# Fitting a helical minibinder to a ferric uptake regulation protein

The chosen site on the ferric uptake regulation protein from Myxococcia posed a problem of mixed chemistry. Tyrosine rings lay among threonines, charged side chains and exposed backbone, so a binder had to cover nonpolar surface while compensating polar groups for the water it displaced.

Target sequence: MAHEAELKALTGYLEKNHLKQTKQRELILHSFLAANRHLTSEDLYQTVREEYPNIGYTTVYRTMKLLVEAGLAAERHFDDGITRYEVEQGHHDHLVCIECGKIQEFGSSEIEEIQNEIARRHSFRIKRHRHELYGHCSSCQDEAP

Starting minibinder, 73 residues: SAVKKLIRILEKAEPTDGKYIEAMFEFWEAAADEDEEPDEELEEELEEAMDRAFERYLRAKARRRRRRRRRRR

Predicted structure:
Amino acid sequence: MAHEAELKALTGYLEKNHLKQTKQRELILHSFLAANRHLTSEDLYQTVREEYPNIGYTTVYRTMKLLVEAGLAAERHFDDGITRYEVEQGHHDHLVCIECGKIQEFGSSEIEEIQNEIARRHSFRIKRHRHELYGHCSSCQDEAP
Amino acid sequence: SAVKKLIRILEKAEPTDGKYIEAMFEFWEAAADEDEEPDEELEEELEEAMDRAFERYLRAKARRRRRRRRRRR
Repeated sequence: MAHEAELKALTGYLEKNHLKQTKQRELILHSFLAANRHLTSEDLYQTVREEYPNIGYTTVYRTMKLLVEAGLAAERHFDDGITRYEVEQGHHDHLVCIECGKIQEFGSSEIEEIQNEIARRHSFRIKRHRHELYGHCSSCQDEAP
Repeated sequence: SAVKKLIRILEKAEPTDGKYIEAMFEFWEAAADEDEEPDEELEEELEEAMDRAFERYLRAKARRRRRRRRRRR
């Protein structure tokens, strides 16, 4: 049910690259997606071992690299030299209320089509995009005339 | 072999920094990019060595936190 599309994507990537899907990889994927925040491999390892004590750190580390290759995770590199991961959604589009600070995520296939057209014209491969639209949420509109 | 040498280095390692752990994985991945058949047994041995090195890192990290608490007394 939850995360079924991501699990299928991982499985498809693994099969394409002649790699075996394992229960450990599925558990790591589930834990990563459920956390839905920036994590190091160490952070994720500590979380996963609470439910699966026999998990090895190498398995967690290598699975995160596989998730990046499969397009399910994005790497972030900070000044401390430690890699952090976040869920790669393909769409990191936000509606940001400038009054109360509320943030809503959105996605549009129409915007994606336009972006792909532009990229094609420039011989450019899009890996991801991020839009931030600033305005007023419904609550803040109701308060204003 | 390069993998066997890495395993011996890992068995003696006392990592104090997460950057060291990541550097060791990066070195391993670069070595694995060769177009040669993988030695599955040797790869498992390397994984175990990496996991043991990481556990030593965790224990050392915990010991440093305990020493800091005791010095406050």

The binder faced the site with its second and third helices. Each step applied one or more swaps to the working design, the best sequence up to that point. All structures and binding effects described here were inferred by computation, and none was observed in an experiment.

## 1. Phe25Arg

Phe25, in the binder's second helix, lay against target Tyr57, Thr58 and Tyr61. Swapping it for arginine reduced predicted binding, and the starting design was retained. The variant could not be placed reliably on the target, but a charged group was probably ill suited to covering these rings.

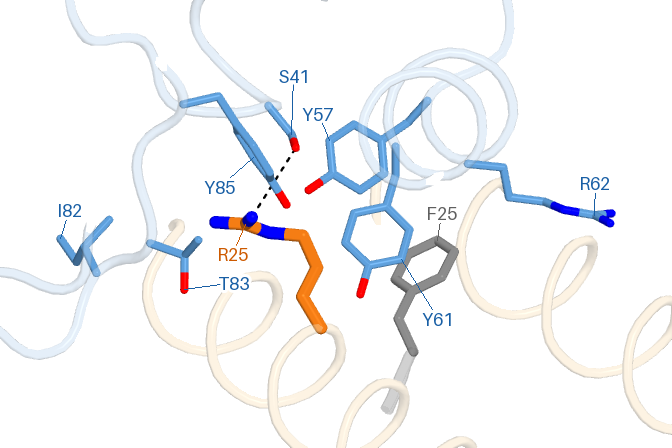
Phe25Arg, with the old side chain gray, the new one orange, and target residues including Tyr57, Tyr61 and Arg62 blue. In every panel, a dashed line is a polar contact in that particular model; some don't hold up in repeat predictions, and the text doesn't count them.

## 2. Lys19Leu, Glu43Ser, Glu47Asp and Phe54Ala

Before these swaps, binder Lys19 touched target Gly81, Glu43 grazed target Arg62, Glu47 rested on target Thr58, and Phe54 covered target Glu42, Tyr45 and Tyr57. The calculation disfavored the combination, which was dropped. No dependable binding geometry emerged. Removing the Phe54 ring was a plausible cost, although no single swap could be blamed.

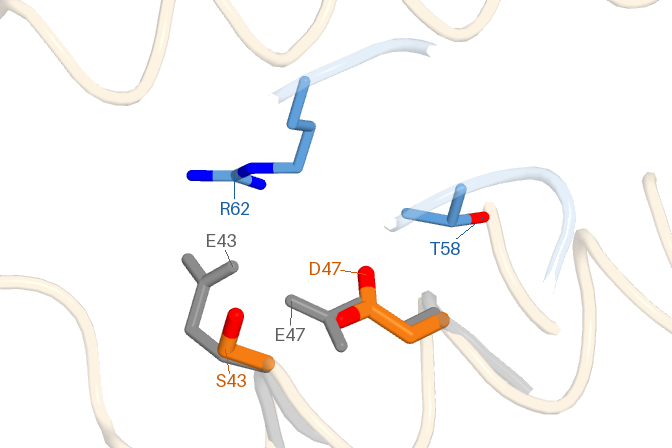
Glu47Asp and Glu43Ser near target Thr58 and Arg62, with the variant overlaid on the earlier pose.

## 3. Asp51Met

Asp51, in the binder's third helix, sat against target Gly56 and hydrogen-bonded to the backbone of target Tyr57 and Thr58, as well as to the Thr58 hydroxyl. With methionine there, the design was predicted to bind much more weakly, so aspartate stayed. The new contacts were uncertain. A short carboxylate can satisfy the free backbone amides at the start of a target helix, a role methionine probably could not fill.

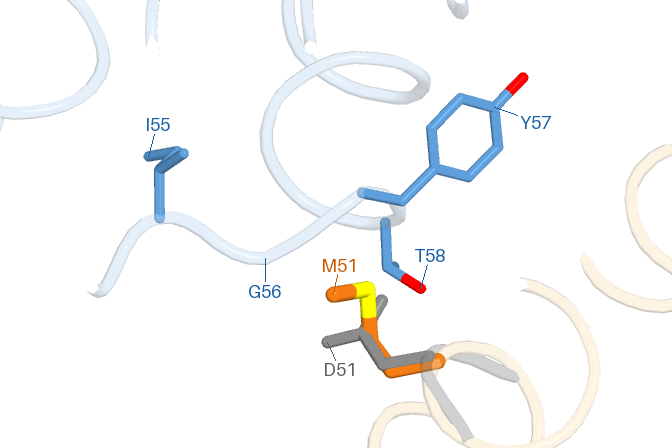
Asp51Met beside target Gly56, Tyr57 and Thr58, overlaid on the earlier pose.

## 4. Ile21Ser, Phe25Tyr, Glu26Lys and Leu58Ala

Binder Ile21 and Phe25 both touched target Tyr57, with Phe25 also reaching target Thr58 and Tyr61. Binder Glu26 only brushed target Tyr61, and Leu58 skirted target Glu42, Tyr45 and Gln46. Predicted binding was greatly reduced by the four swaps, and none was kept. The variant yielded no trustworthy complex. Thinner nonpolar cover over target Tyr57 may have contributed, but the effects were inseparable.

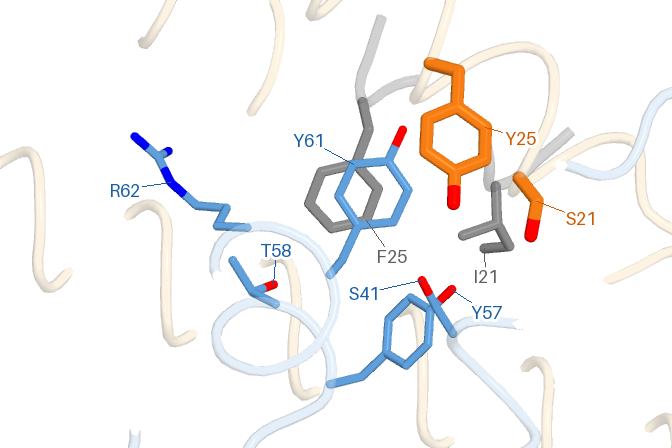
Phe25Tyr and Ile21Ser near target Tyr57, Thr58 and Tyr61, overlaid on the earlier pose.

## 5. Glu22Leu, Glu26Ala, Asp51Gly and Phe54Leu

In the working design, Glu22 hydrogen-bonded to target Thr83, and Asp51 to target Tyr57 and Thr58. Binder Glu26 lightly touched target Tyr61, while Phe54 lay over target Glu42, Tyr45 and Tyr57. This set was strongly disfavored by the calculation and discarded. Its placement was unresolved. Losing the Asp51 carboxylate probably hurt, as in step 3, though the other swaps could have shared responsibility.

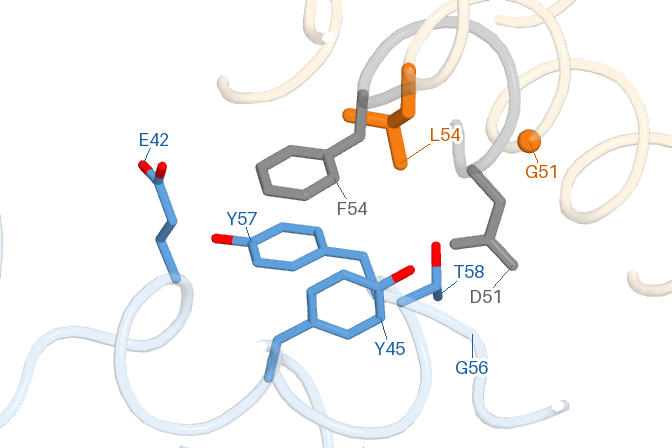
Phe54Leu and Asp51Gly near target Glu42, Tyr45, Tyr57 and Thr58, overlaid on the earlier pose.

## 6. Gly18Tyr

Gly18, in the binder's second helix, had no lasting contact with the target. Tyrosine at this position improved predicted binding and entered the working design. The new side chain lay against target Thr40, Glu42 and Ile82 and hydrogen-bonded to target Tyr57. It probably helped by covering surface that glycine could not reach, and it may also have steadied the helix.

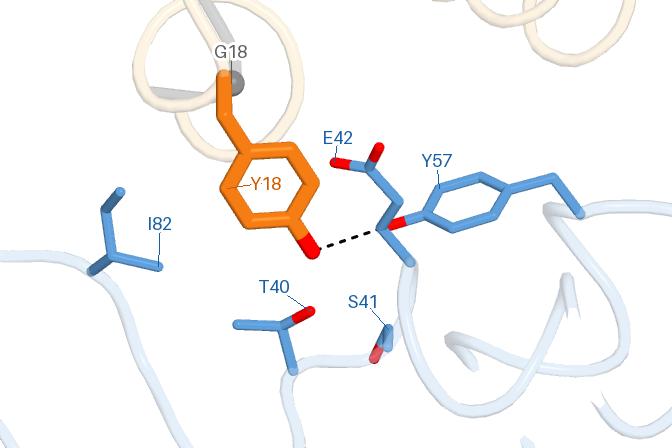
Gly18Tyr among target Thr40, Glu42, Tyr57 and Ile82.

## 7. Lys19Arg

Binder Lys19 now rested on Ile82 in a target loop. The arginine variant was predicted to bind more tightly and was carried forward. Arg19 touched the same isoleucine, so the contacts did not explain the gain. Its broad, flat guanidinium group may have suited the loop better while preserving the positive charge.

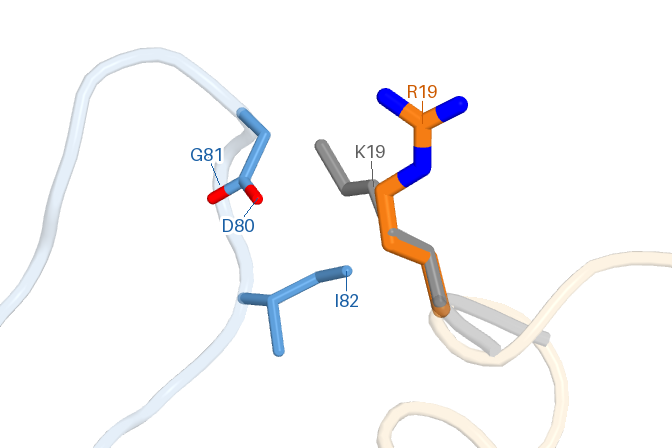
Lys19Arg beside target Asp80, Gly81 and Ile82.

## 8. Phe25Leu

Binder Phe25 still spanned target Tyr57, Thr58 and Tyr61. Predicted binding was reduced with leucine, and the swap was set aside. Leu25 kept contact with the tyrosines but lost the threonine. Elsewhere, binder Glu22 gained contact with target Ile82, and binder Glu29 hydrogen-bonded to target Tyr61. These additions apparently did not offset the shorter reach of the branched side chain.

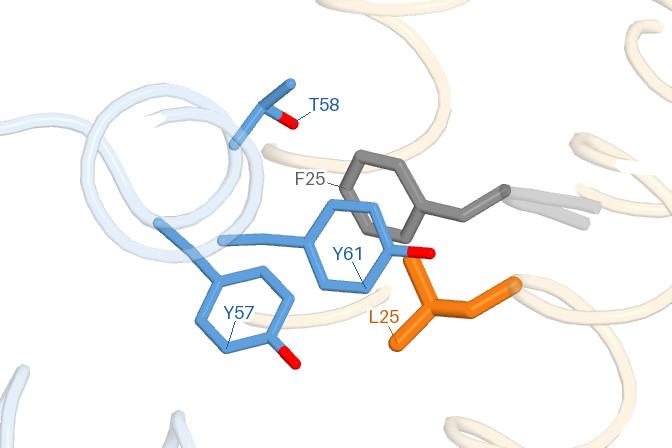
Phe25Leu facing target Tyr57, Thr58 and Tyr61.

## 9. Ile21Asn

Ile21, in the binder's second helix, pressed against target Tyr57. The calculation strongly disfavored asparagine, so isoleucine remained. Asn21 made no persistent target contact, and its neighbors rearranged. Binder Tyr18 left target Ile82, while binder Glu22 traded its hydrogen bonds with target Thr83 for contacts with target Tyr57 and Tyr61. The nonpolar isoleucine therefore seemed to support the surrounding interface as well as cover a ring.

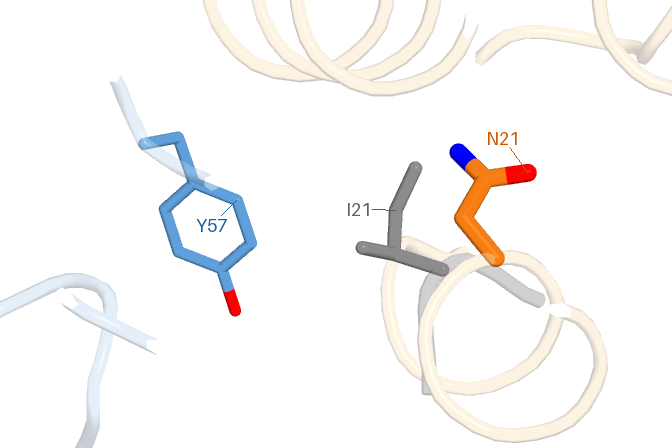
Ile21Asn next to target Tyr57.

## 10. Phe54Leu

The leucine swap at binder Phe54, which touched target Glu42, Tyr45 and Tyr57, was now made alone. Predicted binding was sharply reduced, and the working design stood. No reliable arrangement of the chains was found. Since leucine is also hydrophobic, the site probably depended on the size and flat face of the ring.

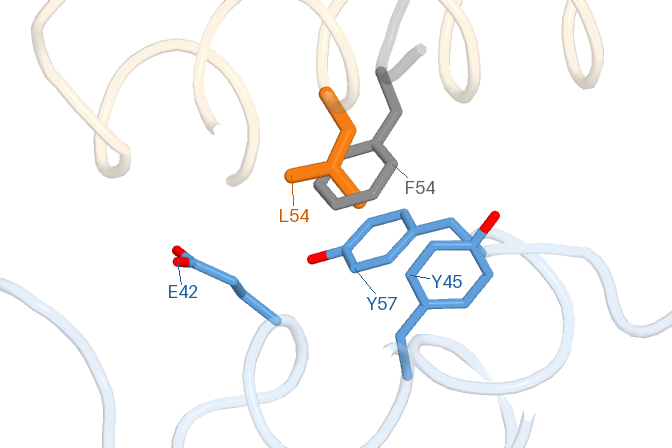
Phe54Leu with target Glu42, Tyr45 and Tyr57.

## 11. Glu47Pro

Glu47, in the binder's third helix, leaned on target Thr58. The proline variant was predicted to bind far more weakly and was not adopted. Pro47 still touched that threonine, and binder Asp51 gained packing against it, so the contacts offered no explanation. Proline lacks the amide hydrogen needed for helical hydrogen bonding and may have strained the helix one turn from Asp51.

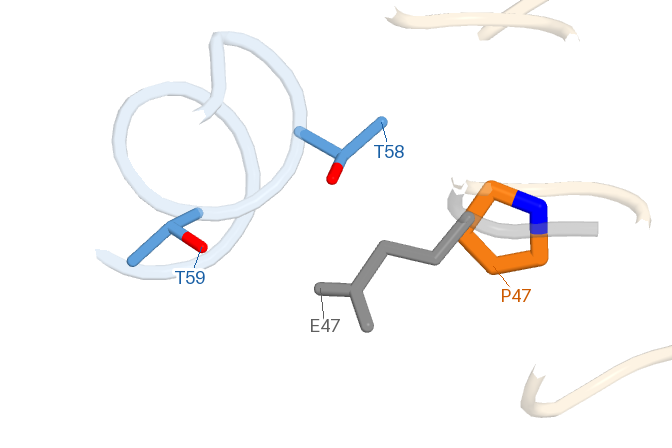
Glu47Pro near target Thr58 and Thr59.

## 12. Tyr18Phe

Binder Tyr18 lay against target Glu42 and Ile82 and hydrogen-bonded to target Tyr57. Removing its hydroxyl left predicted binding essentially unchanged, and tyrosine was retained. Phe18 touched the same residues, with packing in place of the hydrogen bond. This suggested that the ring supplied most of the benefit in step 6.

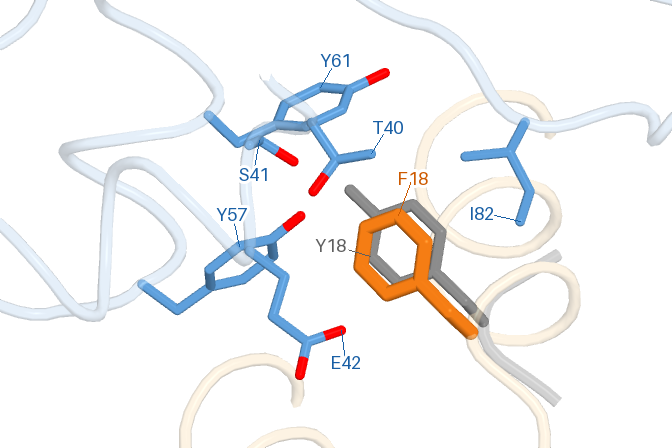
Tyr18Phe among target Thr40, Glu42, Tyr57 and Ile82.

## 13. Glu22Lys

Binder Glu22 hydrogen-bonded to the backbone and side chain of target Thr83. Reversing its charge with lysine was heavily disfavored by the calculation, and glutamate stayed. The bound geometry was too uncertain to interpret. Lysine's ammonium group cannot accept hydrogen bonds, so this link to the target loop was probably broken.

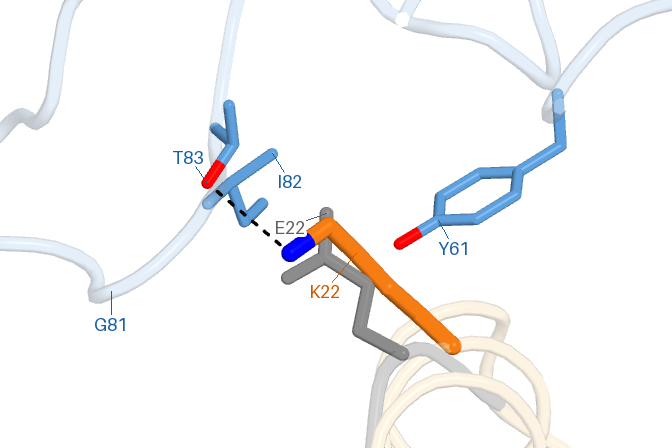
Glu22Lys near target Tyr61, Ile82 and Thr83.

## 14. Tyr57Trp

The binder's own Tyr57, in its third helix, rested against target Glu42 and hydrogen-bonded to it. Tryptophan greatly reduced predicted binding and was rejected. The indole only grazed that glutamate. Farther away, binder Tyr18 lost its hydrogen bond to target Tyr57 and its contact with target Ile82, and binder Glu22 released the target Thr83 backbone. Although new contacts formed with target Tyr57 and Tyr61, the bulkier ring appeared to have unsettled the wider fit.

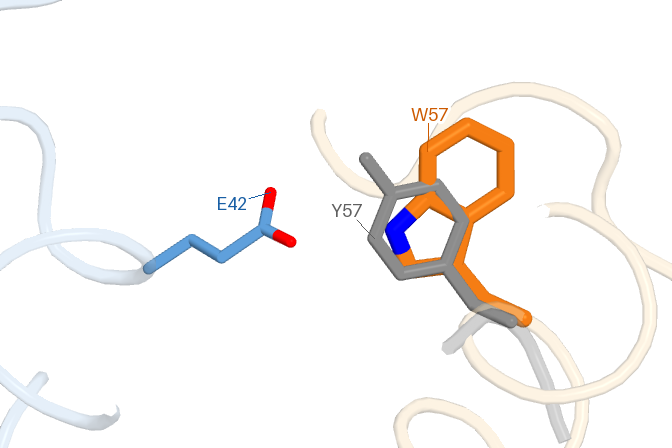
Binder Tyr57Trp beside target Glu42.

## 15. Phe25Met

Methionine next replaced binder Phe25, the ring lying across target Tyr57, Thr58 and Tyr61. The calculation favored this swap, and it joined the working design. Met25 preserved those contacts. Target Thr58 lost contact with binder Trp28 but gained a hydrogen bond with binder Glu47 and packing from binder Met50 and Asp51. A flexible, unbranched chain may have spanned the patch better than leucine and fitted more easily than phenylalanine, without the charge of arginine.

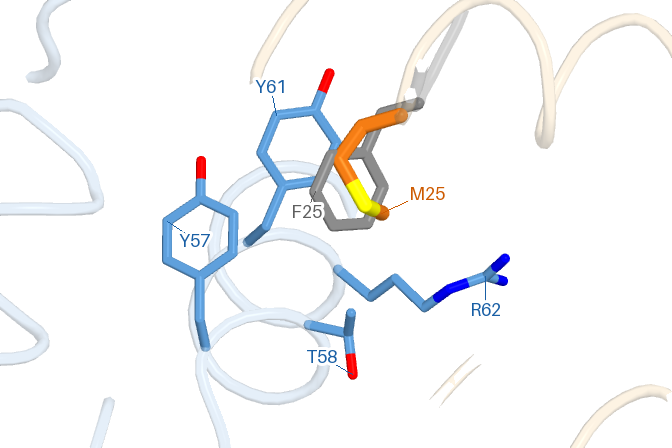
Phe25Met facing target Tyr57, Thr58, Tyr61 and Arg62.

## 16. Ala32Glu, Glu34Leu, Leu46Met and Glu47Lys

Binder Ala32, Glu34 and Leu46 had no sustained target contacts, whereas Glu47 touched and hydrogen-bonded to target Thr58. Together the swaps improved predicted binding, and all four were carried forward. Glu32 formed a salt bridge with target Arg62, and binder Trp28 returned to target Thr58. Lys47 only skimmed target Thr58 and Thr59, while Leu34 and Met46 remained unengaged. The new charge pair was a plausible contributor, but no variant isolated it.

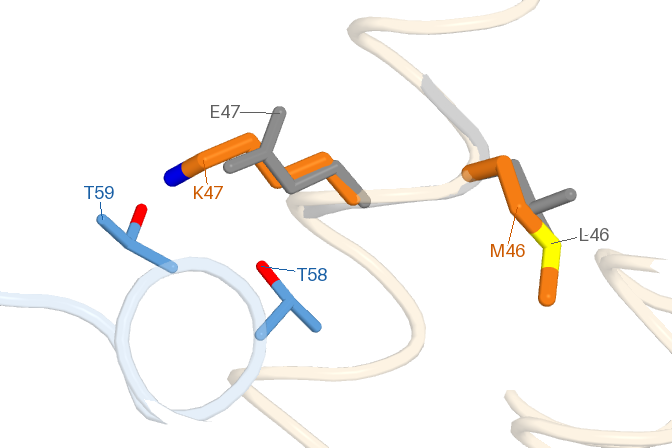
Glu47Lys and Leu46Met with target Thr58 and Thr59, the earlier binder overlaid on the new pose.

## 17. Glu43Tyr

By this stage, binder Glu43 formed a salt bridge with target Arg62. The calculation was about indifferent to tyrosine, so glutamate was kept. Tyr43 made only a glancing contact with the arginine. The lost bridge may have been dispensable because binder Glu32 offered the same residue another acidic partner.

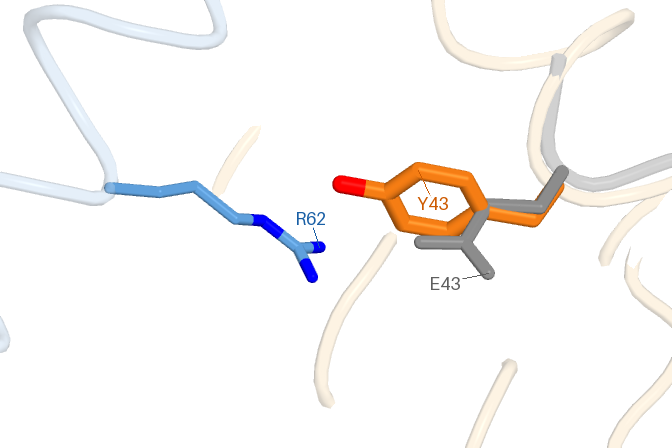
Glu43Tyr beside target Arg62.

## 18. Arg71Pro

Arg71, near the end of the binder's third helix, made no regular contact with the target. Predicted binding was effectively unchanged with proline, and the working design stayed as it was. Pro71 was likewise outside the interface. Any disturbance of the helix this near the terminus was probably too remote to matter, unlike that proposed in step 11.

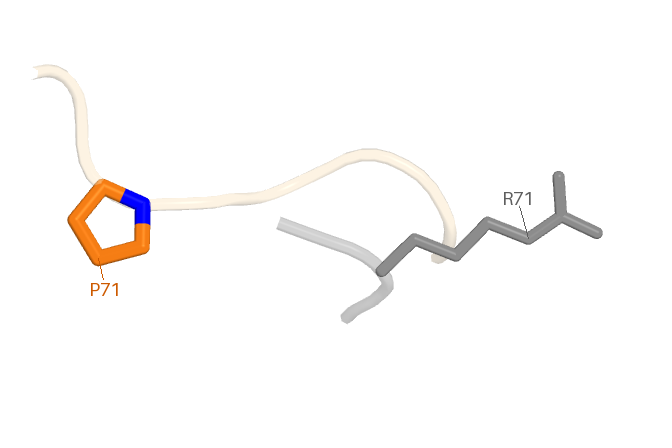
Arg71Pro, with the earlier binder overlaid on the new pose and no target residue near enough to be drawn.

## The final design and the demands of the site

The best design overall came from step 16: SAVKKLIRILEKAEPTDYRYIEAMMEFWEAAEDLDEEPDEELEEEMKEAMDRAFERYLRAKARRRRRRRRRRR

It carried Gly18Tyr, Lys19Arg, Phe25Met, Ala32Glu, Glu34Leu, Leu46Met and Glu47Lys. Its interface was modelled with confidence, and it was predicted to bind far more tightly than the starting design.

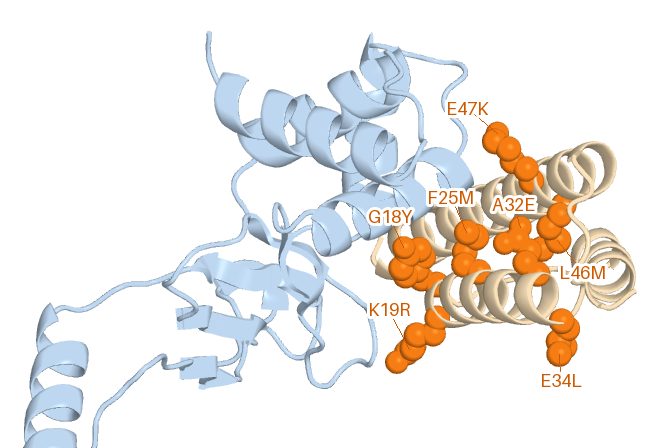
The final complex, with the target pale blue, the binder pale orange, and side chains that differ from the start as orange spheres.

The predictions favored a closely fitted nonpolar cover around target Tyr57. On the binder, this meant an aromatic ring at position 18, isoleucine at 21, methionine at 25 and phenylalanine at 54. Beside these, binder Trp28 and Met50 lay against target Thr58.

Around that center, the favored designs kept specific polar partners: binder Asp51 for the backbone of target Tyr57 and Thr58, binder Glu22 for target Thr83, and binder Tyr57 for target Glu42. Arginine was preferred to lysine at binder position 19, and in the final model it hydrogen-bonded to the backbone of target Asp80. Salt bridges joined binder Glu32 and Glu43 to target Arg62, binder Glu55 to target Arg49, and binder Lys61 to target Glu42. Of those bridging residues, only Glu43 was varied alone, and it appeared replaceable.

The predictions argued against leucine at binder positions 25 and 54, arginine at 25, a small polar residue at 21 and tryptophan at 57. They also favored keeping the carboxylates at 22 and 51, and keeping proline out of the stretch of helix that faced the target.